# Designing a minibinder for ribonuclease VapC

The target is ribonuclease VapC from unclassified Anaerolineae: MIEQFVLDAWALLALLQAEEPAASRVRELLLEGERDQVKLLLSIINLGEVYYRVGKRSDRADATDALEKIRHLKLTIVPASDEMVMAAADLKLEYAISYADAFAVALADRTGAILVSGDPELGQLHGRIEIERLRRDE

The starting binder is: QDARELIEEGFILFLQYFPPGGSPSDEKVKEMEEIIREMEEEAEKTDDEEIKRKLQRMIEILKYFLRKR

This is the structural model for those sequences.
């Protein structure tokens, strides 16, 4: 049985910005995915979040470049089906998390995957899903 | 060198180029060009369709990002 991980925007931004030690851990997971040792998942909502956060921090050209690089990673990008939208909305009723985070949590919940993130808000979800917490040095 | 090791080396080089706004050094470009050449040779020799497809994918990734800068 192949272990599954959900990456969120926090994880991908750490990779893109080379923020350690998080970036090294994300690279390890991506390499394991290339070796077919793990399966990596990403909600389309969190991909869109990467786009606009890079765009607002820098510009649209850098945001487009980030998407192009992410498209070359071995990730299963999961669409925002009606079912996923309602699952994320239901999580918003229980937890004080962003809607984008709710999609990452819903994806991990439905697949049994480990959510990989450094977002401190996700601490609320301890016990609901399995989370691998990423860190960065300041 | 094992075809799977070449694919892994290519992917590591790609991930080192990953931060946006950066250009690889001339040494890194030469490293990428050499691994591309090695992967092209291995792709011509291999009878394994899955290995061939993985090699070709990594060659295309590295060439795309070398040309884009």
């Amino acid at each position: 049985m192949i272990e599954q991980f959900v990456l969120d925007a926090w994880a991908l931004l750490a990779l893109l910005q080379a923020e350690e030690p998080a970036a090294s851990r994300v690279r390890e997971l991506l390499l394991e995915g290339e070796r077919d040792q793990v399966k990596l998942l990403l909600s389309i909502i969190n991909l869109g979040e990467v786009y606009y956060r890079v765009g607002k921090r820098s510009d649209r050209a850098d945001a487009t470049d980030a998407l192009e690089k992410i498209r070359h990673l071995k990730l299963t990008i999961v669409p925002a089906s009606d079912e996923m939208v309602m699952a994320a909305a239901d999580l918003k009723l229980e937890y004080a998390i962003s809607y984008a985070d709710a999609f990452a949590v819903a994806l991990a919940d439905r697949t049994g995957a480990i959510l990989v993130s450094g977002d401190p808000e996700l601490g609320q979800l301890h016990g609901r899903i399995e989370i691998e917490r990423l860190r960065r040095d300041e | 060198q094992d075809a799977r090791e070449l694919i892994e080396e290519g992917f590591i080089l790609f991930l080192q180029y990953f931060p946006p706004g950066g250009s690889p050094s001339d040494e890194k470009v030469k490293e990428m060009e050499e691994i591309i050449r090695e992967m092209e040779e291995e792709a011509e020799k291999t009878d394994d369709e899955e290995i061939k497809r993985k090699l070709q994918r990594m060659i295309e990734i590295l060439k795309y990002f070398l040309r884009k800068r």

All structures and binding outcomes here are computed predictions, untested by experiment.

## Trial 1: F11→G + F14→I

On the binder's first helix, F11 rests against target L30, L31, E34 and L73, and F14 against target H72 and L73. What happens when both rings are replaced?

Predicted binding is reduced, and the starting design remains the baseline. The model finds no reliable placement for the variant. Glycine removes a large hydrophobic side chain and may loosen the helix, but either change could be responsible.

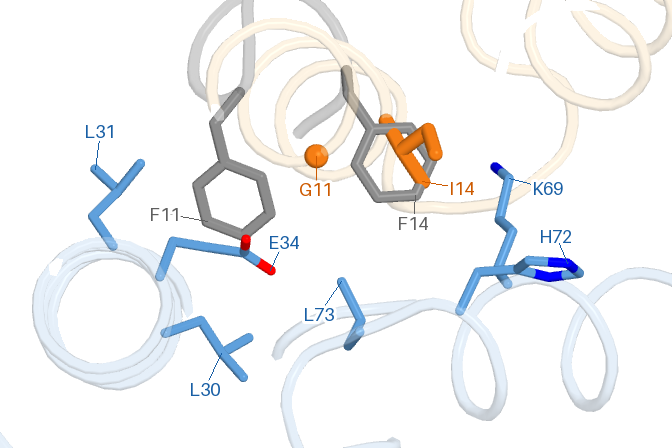
F11→G + F14→I near target L30, L31, H72 and L73, with old side chains gray, new ones orange and target residues blue. Throughout, dashed lines are the polar contacts of just the one model drawn; the discussion ignores those that don't recur across predictions.

## Trial 2: E8→Y + Y64→H

Binder E8, on helix 1, touches target L31 and forms a salt bridge with R35. Binder Y64, on helix 3, hydrogen-bonds to target E68 and touches H72. How do tyrosine and histidine compare?

Predicted binding is essentially unchanged, so the baseline stays. The binder shifts: Y8 meets target L30, E34, L73 and the K74 backbone, while binder H64 has no lasting partner. Binder F11 slides toward target K69 and H72, and binder E5 takes over the salt bridge. Gains and losses may cancel.

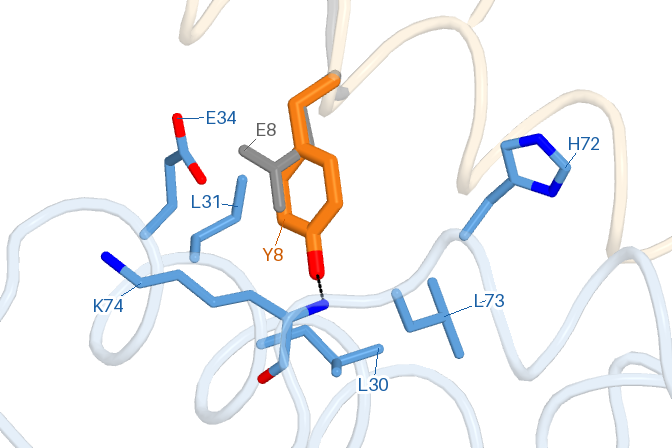
E8→Y near target L30, E34, L73 and K74, with the old binder laid onto the new pose.

## Trial 3: F18→M + Y64→H

Binder F18 ends helix 1 among target L15, L16, K69, I70 and L73, while binder Y64 contacts target E68 and H72. What do two smaller side chains do?

The modelled interface improves, and both changes enter the baseline. M18 retains target L15, K69 and L73, and H64 hydrogen-bonds to target E68. Flexible methionine may fit this largely hydrophobic patch more comfortably despite touching less of it, though its effect is not isolated.

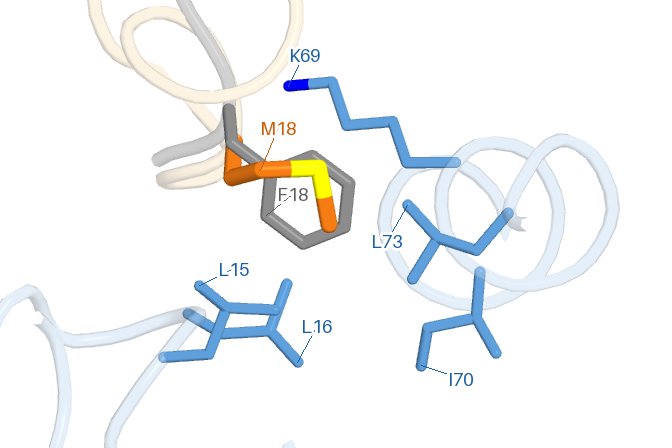
F18→M among target L15, L16, K69, I70 and L73.

## Trial 4: E8→W + P19→W + P20→R

Binder E8 pairs with target R35. In the loop after helix 1, P19 makes a backbone hydrogen bond to target K69, and P20 touches target D62. How does added bulk fare?

The variant is far less likely to bind, by the model, and is dropped. No dependable pose emerges. Tryptophan cannot preserve the salt bridge, and replacing both prolines may reshape or crowd the loop.

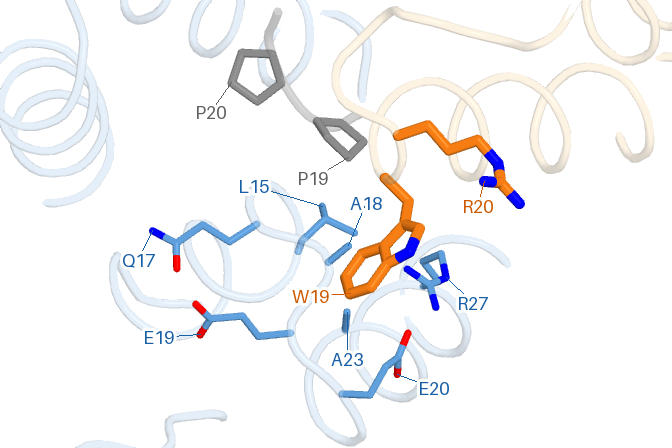
P19→W + P20→R laid onto the baseline pose, near target L15, Q17, A18 and R27.

## Trial 5: L15→Y + K54→H

Binder L15, on helix 1, leans against target R27, and binder K54, on helix 3, grazes target D36. What follows from placing rings at both positions?

The modelled interface deteriorates, and neither change is kept. Y15 spreads over target R27, L30, L31 and L73, while H54 only brushes target E34 and D36. Binder F11 loses target L30 and L73, suggesting that the tyrosine competes with it for the same surface.

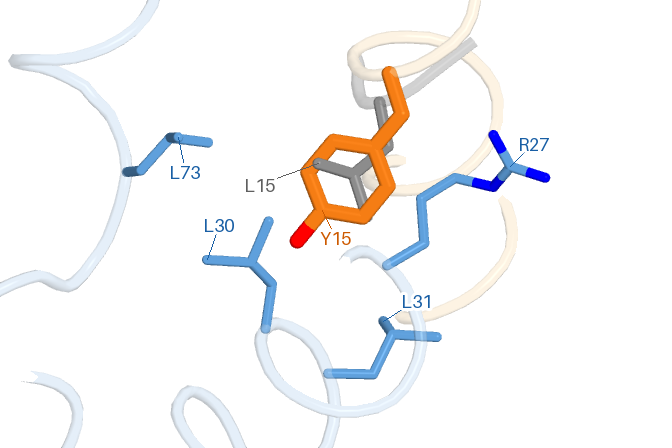
L15→Y beside target R27, L30, L31 and L73.

## Trial 6: F11→N + F14→Y + P19→L

Binder F11 covers target L30, L31, E34 and L73. Binder F14 touches target K69 and H72, and the binder's P19 backbone bonds to that same lysine. What comes of a more polar helix face and a loop leucine?

The combination is predicted to be severely damaging, leaving the baseline as it is. The binder's position becomes uncertain. Small, polar asparagine probably suits the target's leucines poorly, although the other changes may contribute.

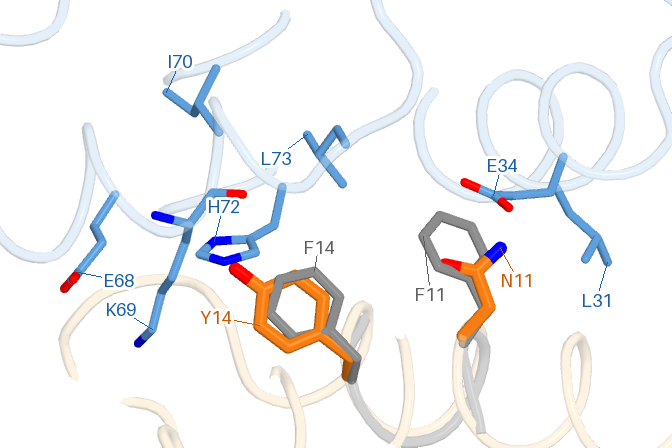
F11→N + F14→Y laid onto the baseline pose, near target L31, E34, K69, H72 and L73.

## Trial 7: R4→Q

Binder R4, early in helix 1, has no regular partner on the target. Does a neutral amide here make a difference?

Predicted binding is improved, and Q4 joins the baseline. It hydrogen-bonds to the backbone of target E34, and binder E8 gains contact with target L31. This lone change earns the credit, plausibly by securing the start of the helix.

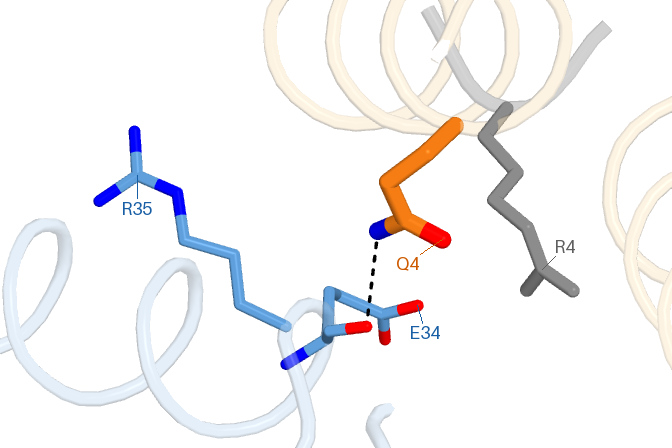
R4→Q beside target E34 and R35.

## Trial 8: Q4→E + L15→R + M18→N

Along binder helix 1, Q4 bonds to the target's E34 backbone, L15 meets target R27, and M18 nestles among target L15, K69 and L73. How does the target receive more charge and polarity?

Predicted binding is sharply reduced, and the baseline holds. With no trustworthy pose, only chemistry suggests reasons: R15 may repel target R27, E4 may repel target E34, and N18 offers little hydrophobic surface.

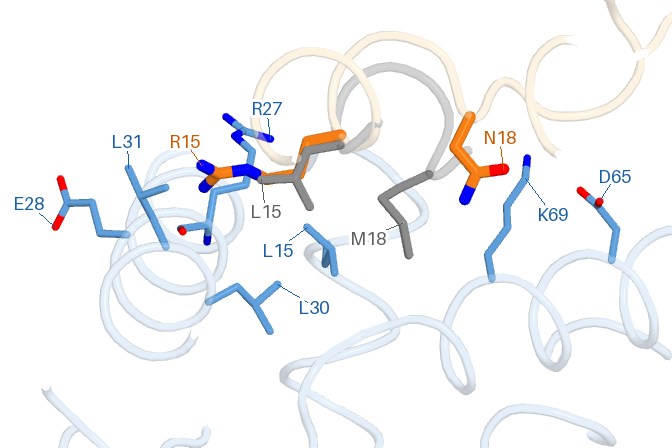
L15→R + M18→N laid onto the baseline pose, near target L15, R27, L30 and K69.

## Trial 9: G22→A + E44→K + M58→H

The binder's G22, in the loop, and E44, on helix 2, make no sustained target contact. Its M58, on helix 3, just reaches target E34. What is the effect of changing all three?

The set is predicted to be advantageous and is carried forward. H58 lies against target E34 and hydrogen-bonds to it, while A22 and K44 stay off the interface. Binder P19 gains target L16 and binder H64 gains target H72, although binder F65 loses its contacts. A polar partner for E34 is a plausible explanation, but the changes are not tested separately.

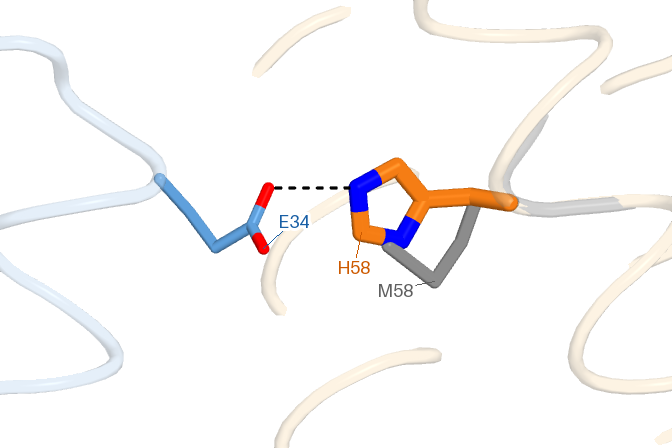
M58→H beside target E34.

## Trial 10: P20→V + A43→V

The binder's loop residue P20 touches target D62, while its A43, on helix 2, lacks a target partner. What does valine do at each?

Both together are predicted to be tolerated, with no clear gain, and the baseline stays. V20 keeps target D62 and adds a backbone-to-backbone hydrogen bond with target L16. Binder P19 moves from target L16 to A18. Unlike proline, valine has a backbone NH and more freedom, which may enable the new bond.

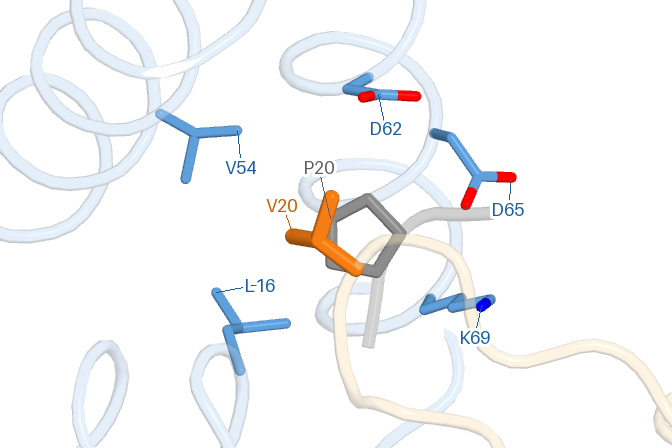
P20→V near target L16, V54, D62, D65 and K69.

## Trial 11: F14→L + V29→A

Binder F14 lies against target K69 and H72, whereas binder V29, on helix 2, makes no regular contact. What happens when both shrink?

By the model, this variant is less likely to bind, and it is set aside. L14 and A29 have no lasting target contacts, and gains by binder K54 and F65 do not compensate. Leucine probably lacks the ring's reach, though A29 could also affect the fold.

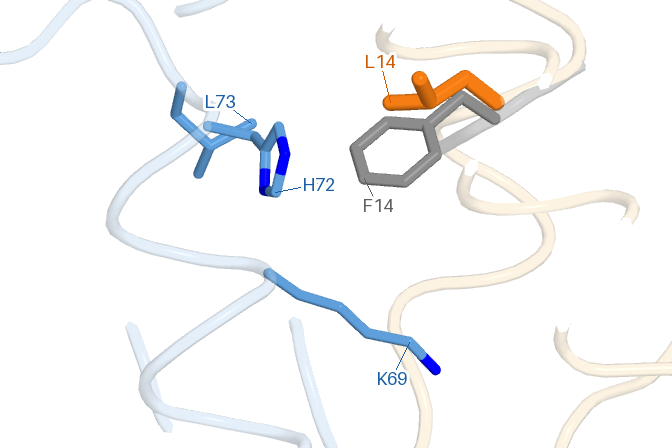
F14→L near target K69, H72 and L73.

## Trial 12: K28→L

Binder K28 sits on helix 2 without a persistent target contact. Does exchanging its charge for a hydrophobic side chain matter?

The modelled interface deteriorates greatly, so K28 stays. L28 does not engage the target either. Elsewhere, binder H64 loses target H72, binder F65 gains target K69, and loop contacts rearrange, but these shifts do not explain so large an effect.

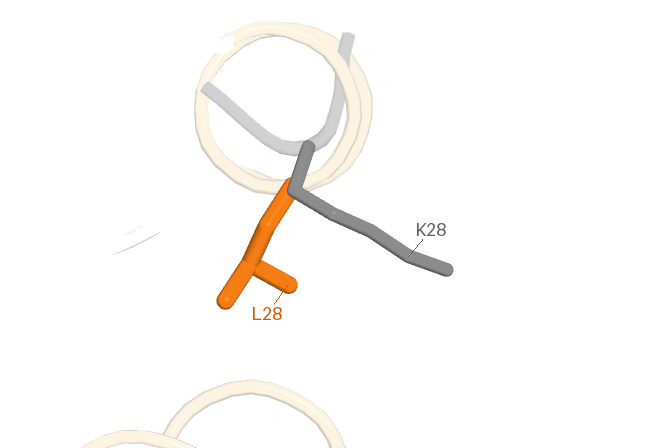
K28→L on the binder, with no target residue close enough to draw.

## Trial 13: F14→E + P19→E + H64→Y

Binder F14 contacts target K69 and H72, binder P19 engages target L16 and K69, and binder H64 touches target H72. How do two glutamates and a restored tyrosine fare?

They are predicted to be damaging together, and none is kept. E14 has no lasting partner, E19 retains only the backbone bond to target K69, and Y64 turns to target D65 and E68. Losing the F14 ring may again matter, as may the lost salt bridge between binder K68 and target E68.

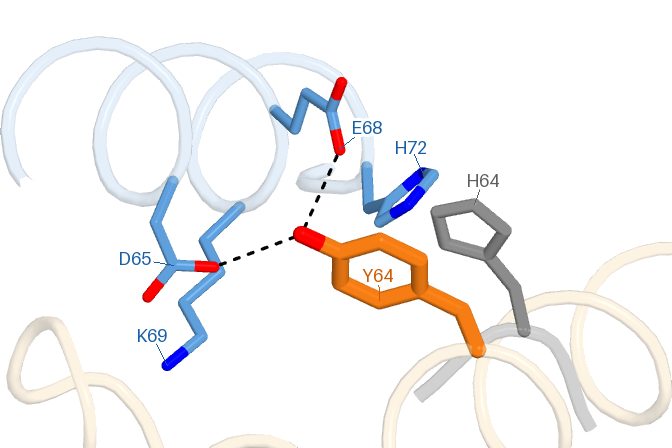
H64→Y near target D65, E68, K69 and H72.

## Trial 14: D2→T + P20→V

Binder D2, at the start of helix 1, has no regular target contact, and binder P20 touches target D62. How does the loop valine behave alongside threonine?

This design is more likely to bind, by the model, and becomes the baseline. V20 again keeps target D62 and bonds to the target's L16 backbone, while T2 stays off the interface. The same bond brings no net gain in trial 10, so the accompanying change seems to matter, for reasons the contacts do not reveal.

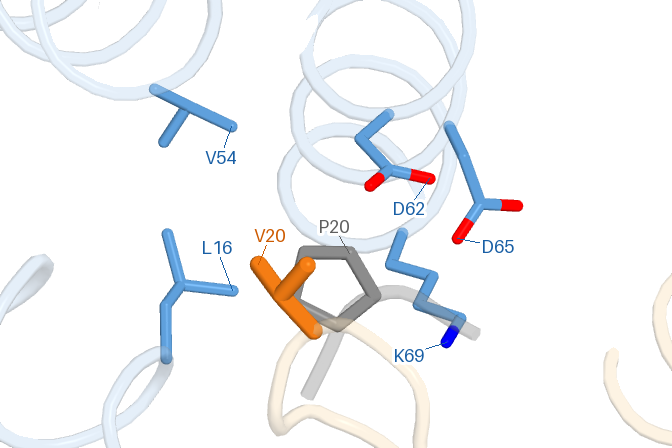
P20→V with target L16, V54, D62, D65 and K69 around it.

## Trial 15: F11→L + E27→D + E49→P

Binder F11 spans target L30, L31, E34 and L73. The binder's E27, on helix 2, and E49, on helix 3, have no regular target partners. What results from changing them together?

Predicted binding is about the same, and the baseline is retained. L11 keeps only target L31 and E34, but binder I7 picks up target E34 and binder F14 picks up target L73. Unlike glycine or asparagine, leucine may preserve enough hydrophobic cover with its neighbours' help.

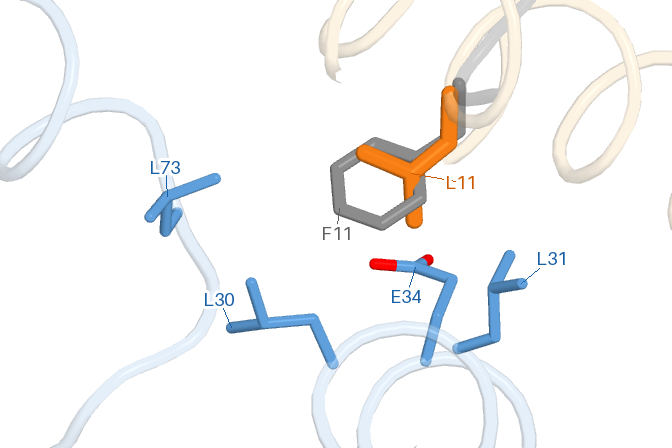
F11→L near target L30, L31, E34 and L73.

## Trial 16: I61→T

Binder I61, on helix 3, rests against target H72. What does a smaller, more polar branched residue do there?

Predicted binding is reduced, so I61 stays. T61 still touches target H72, but binder R57 loses its hydrogen bond to that residue's backbone. Isoleucine's bulk probably helps hold this part of the interface in place.

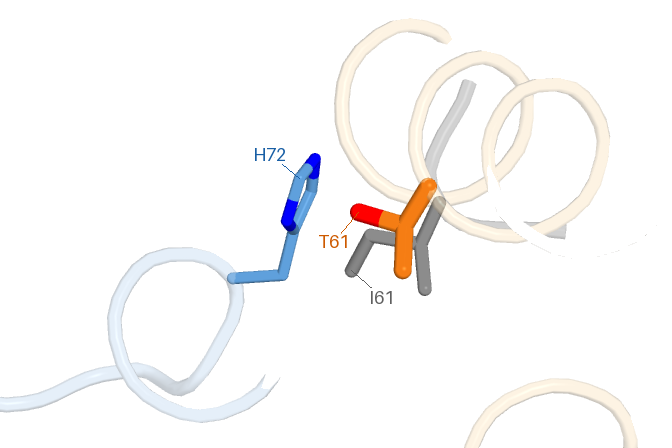
I61→T beside target H72.

## The resulting design

The best design is the baseline from trial 14: QTAQELIEEGFILFLQYMPVGASPSDEKVKEMEEIIREMEEEAKKTDDEEIKRKLQRHIEILKHFLRKR

It carries D2→T + R4→Q + F18→M + P20→V + G22→A + E44→K + M58→H + Y64→H. Predicted binding is greatly improved over the start, and the interface is modelled with confidence.

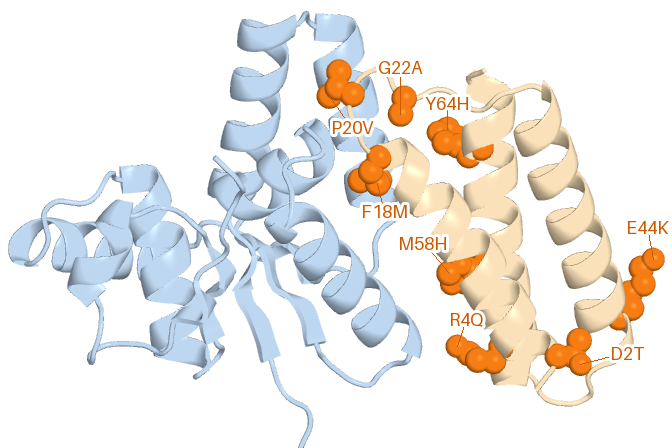
The final complex, with the target pale blue, the binder pale orange and side chains that differ from the start as orange spheres.

## What this target wants from a binder

The predictions favor a hydrophobic face on helix 1, with binder F11, I12, L15 and M18 covering target L15, L30, L31 and L73. Binder position 11 accepts phenylalanine or leucine, and position 14 fares best as phenylalanine. On helix 3, isoleucine at 61 is preferred to threonine against target H72.

Around this core, the model favors polar partners. Binder Q4, the only gain shown in isolation, bonds to the target's E34 backbone, and binder R57 and H58 also engage that glutamate. Binder E8, K54 and K68 form salt bridges with target R35, D36 and the D65/E68 pair, respectively. In the loop, binder V20 offers a backbone bond to target L16, with a benefit that depends on context.

The predictions argue against tiny or polar residues at binder position 11, tyrosine or arginine at 15, asparagine at 18 and bulky loop replacements, although all of this evidence comes from combined changes. They also favor lysine over leucine at binder position 28, even though neither has a lasting contact with the target.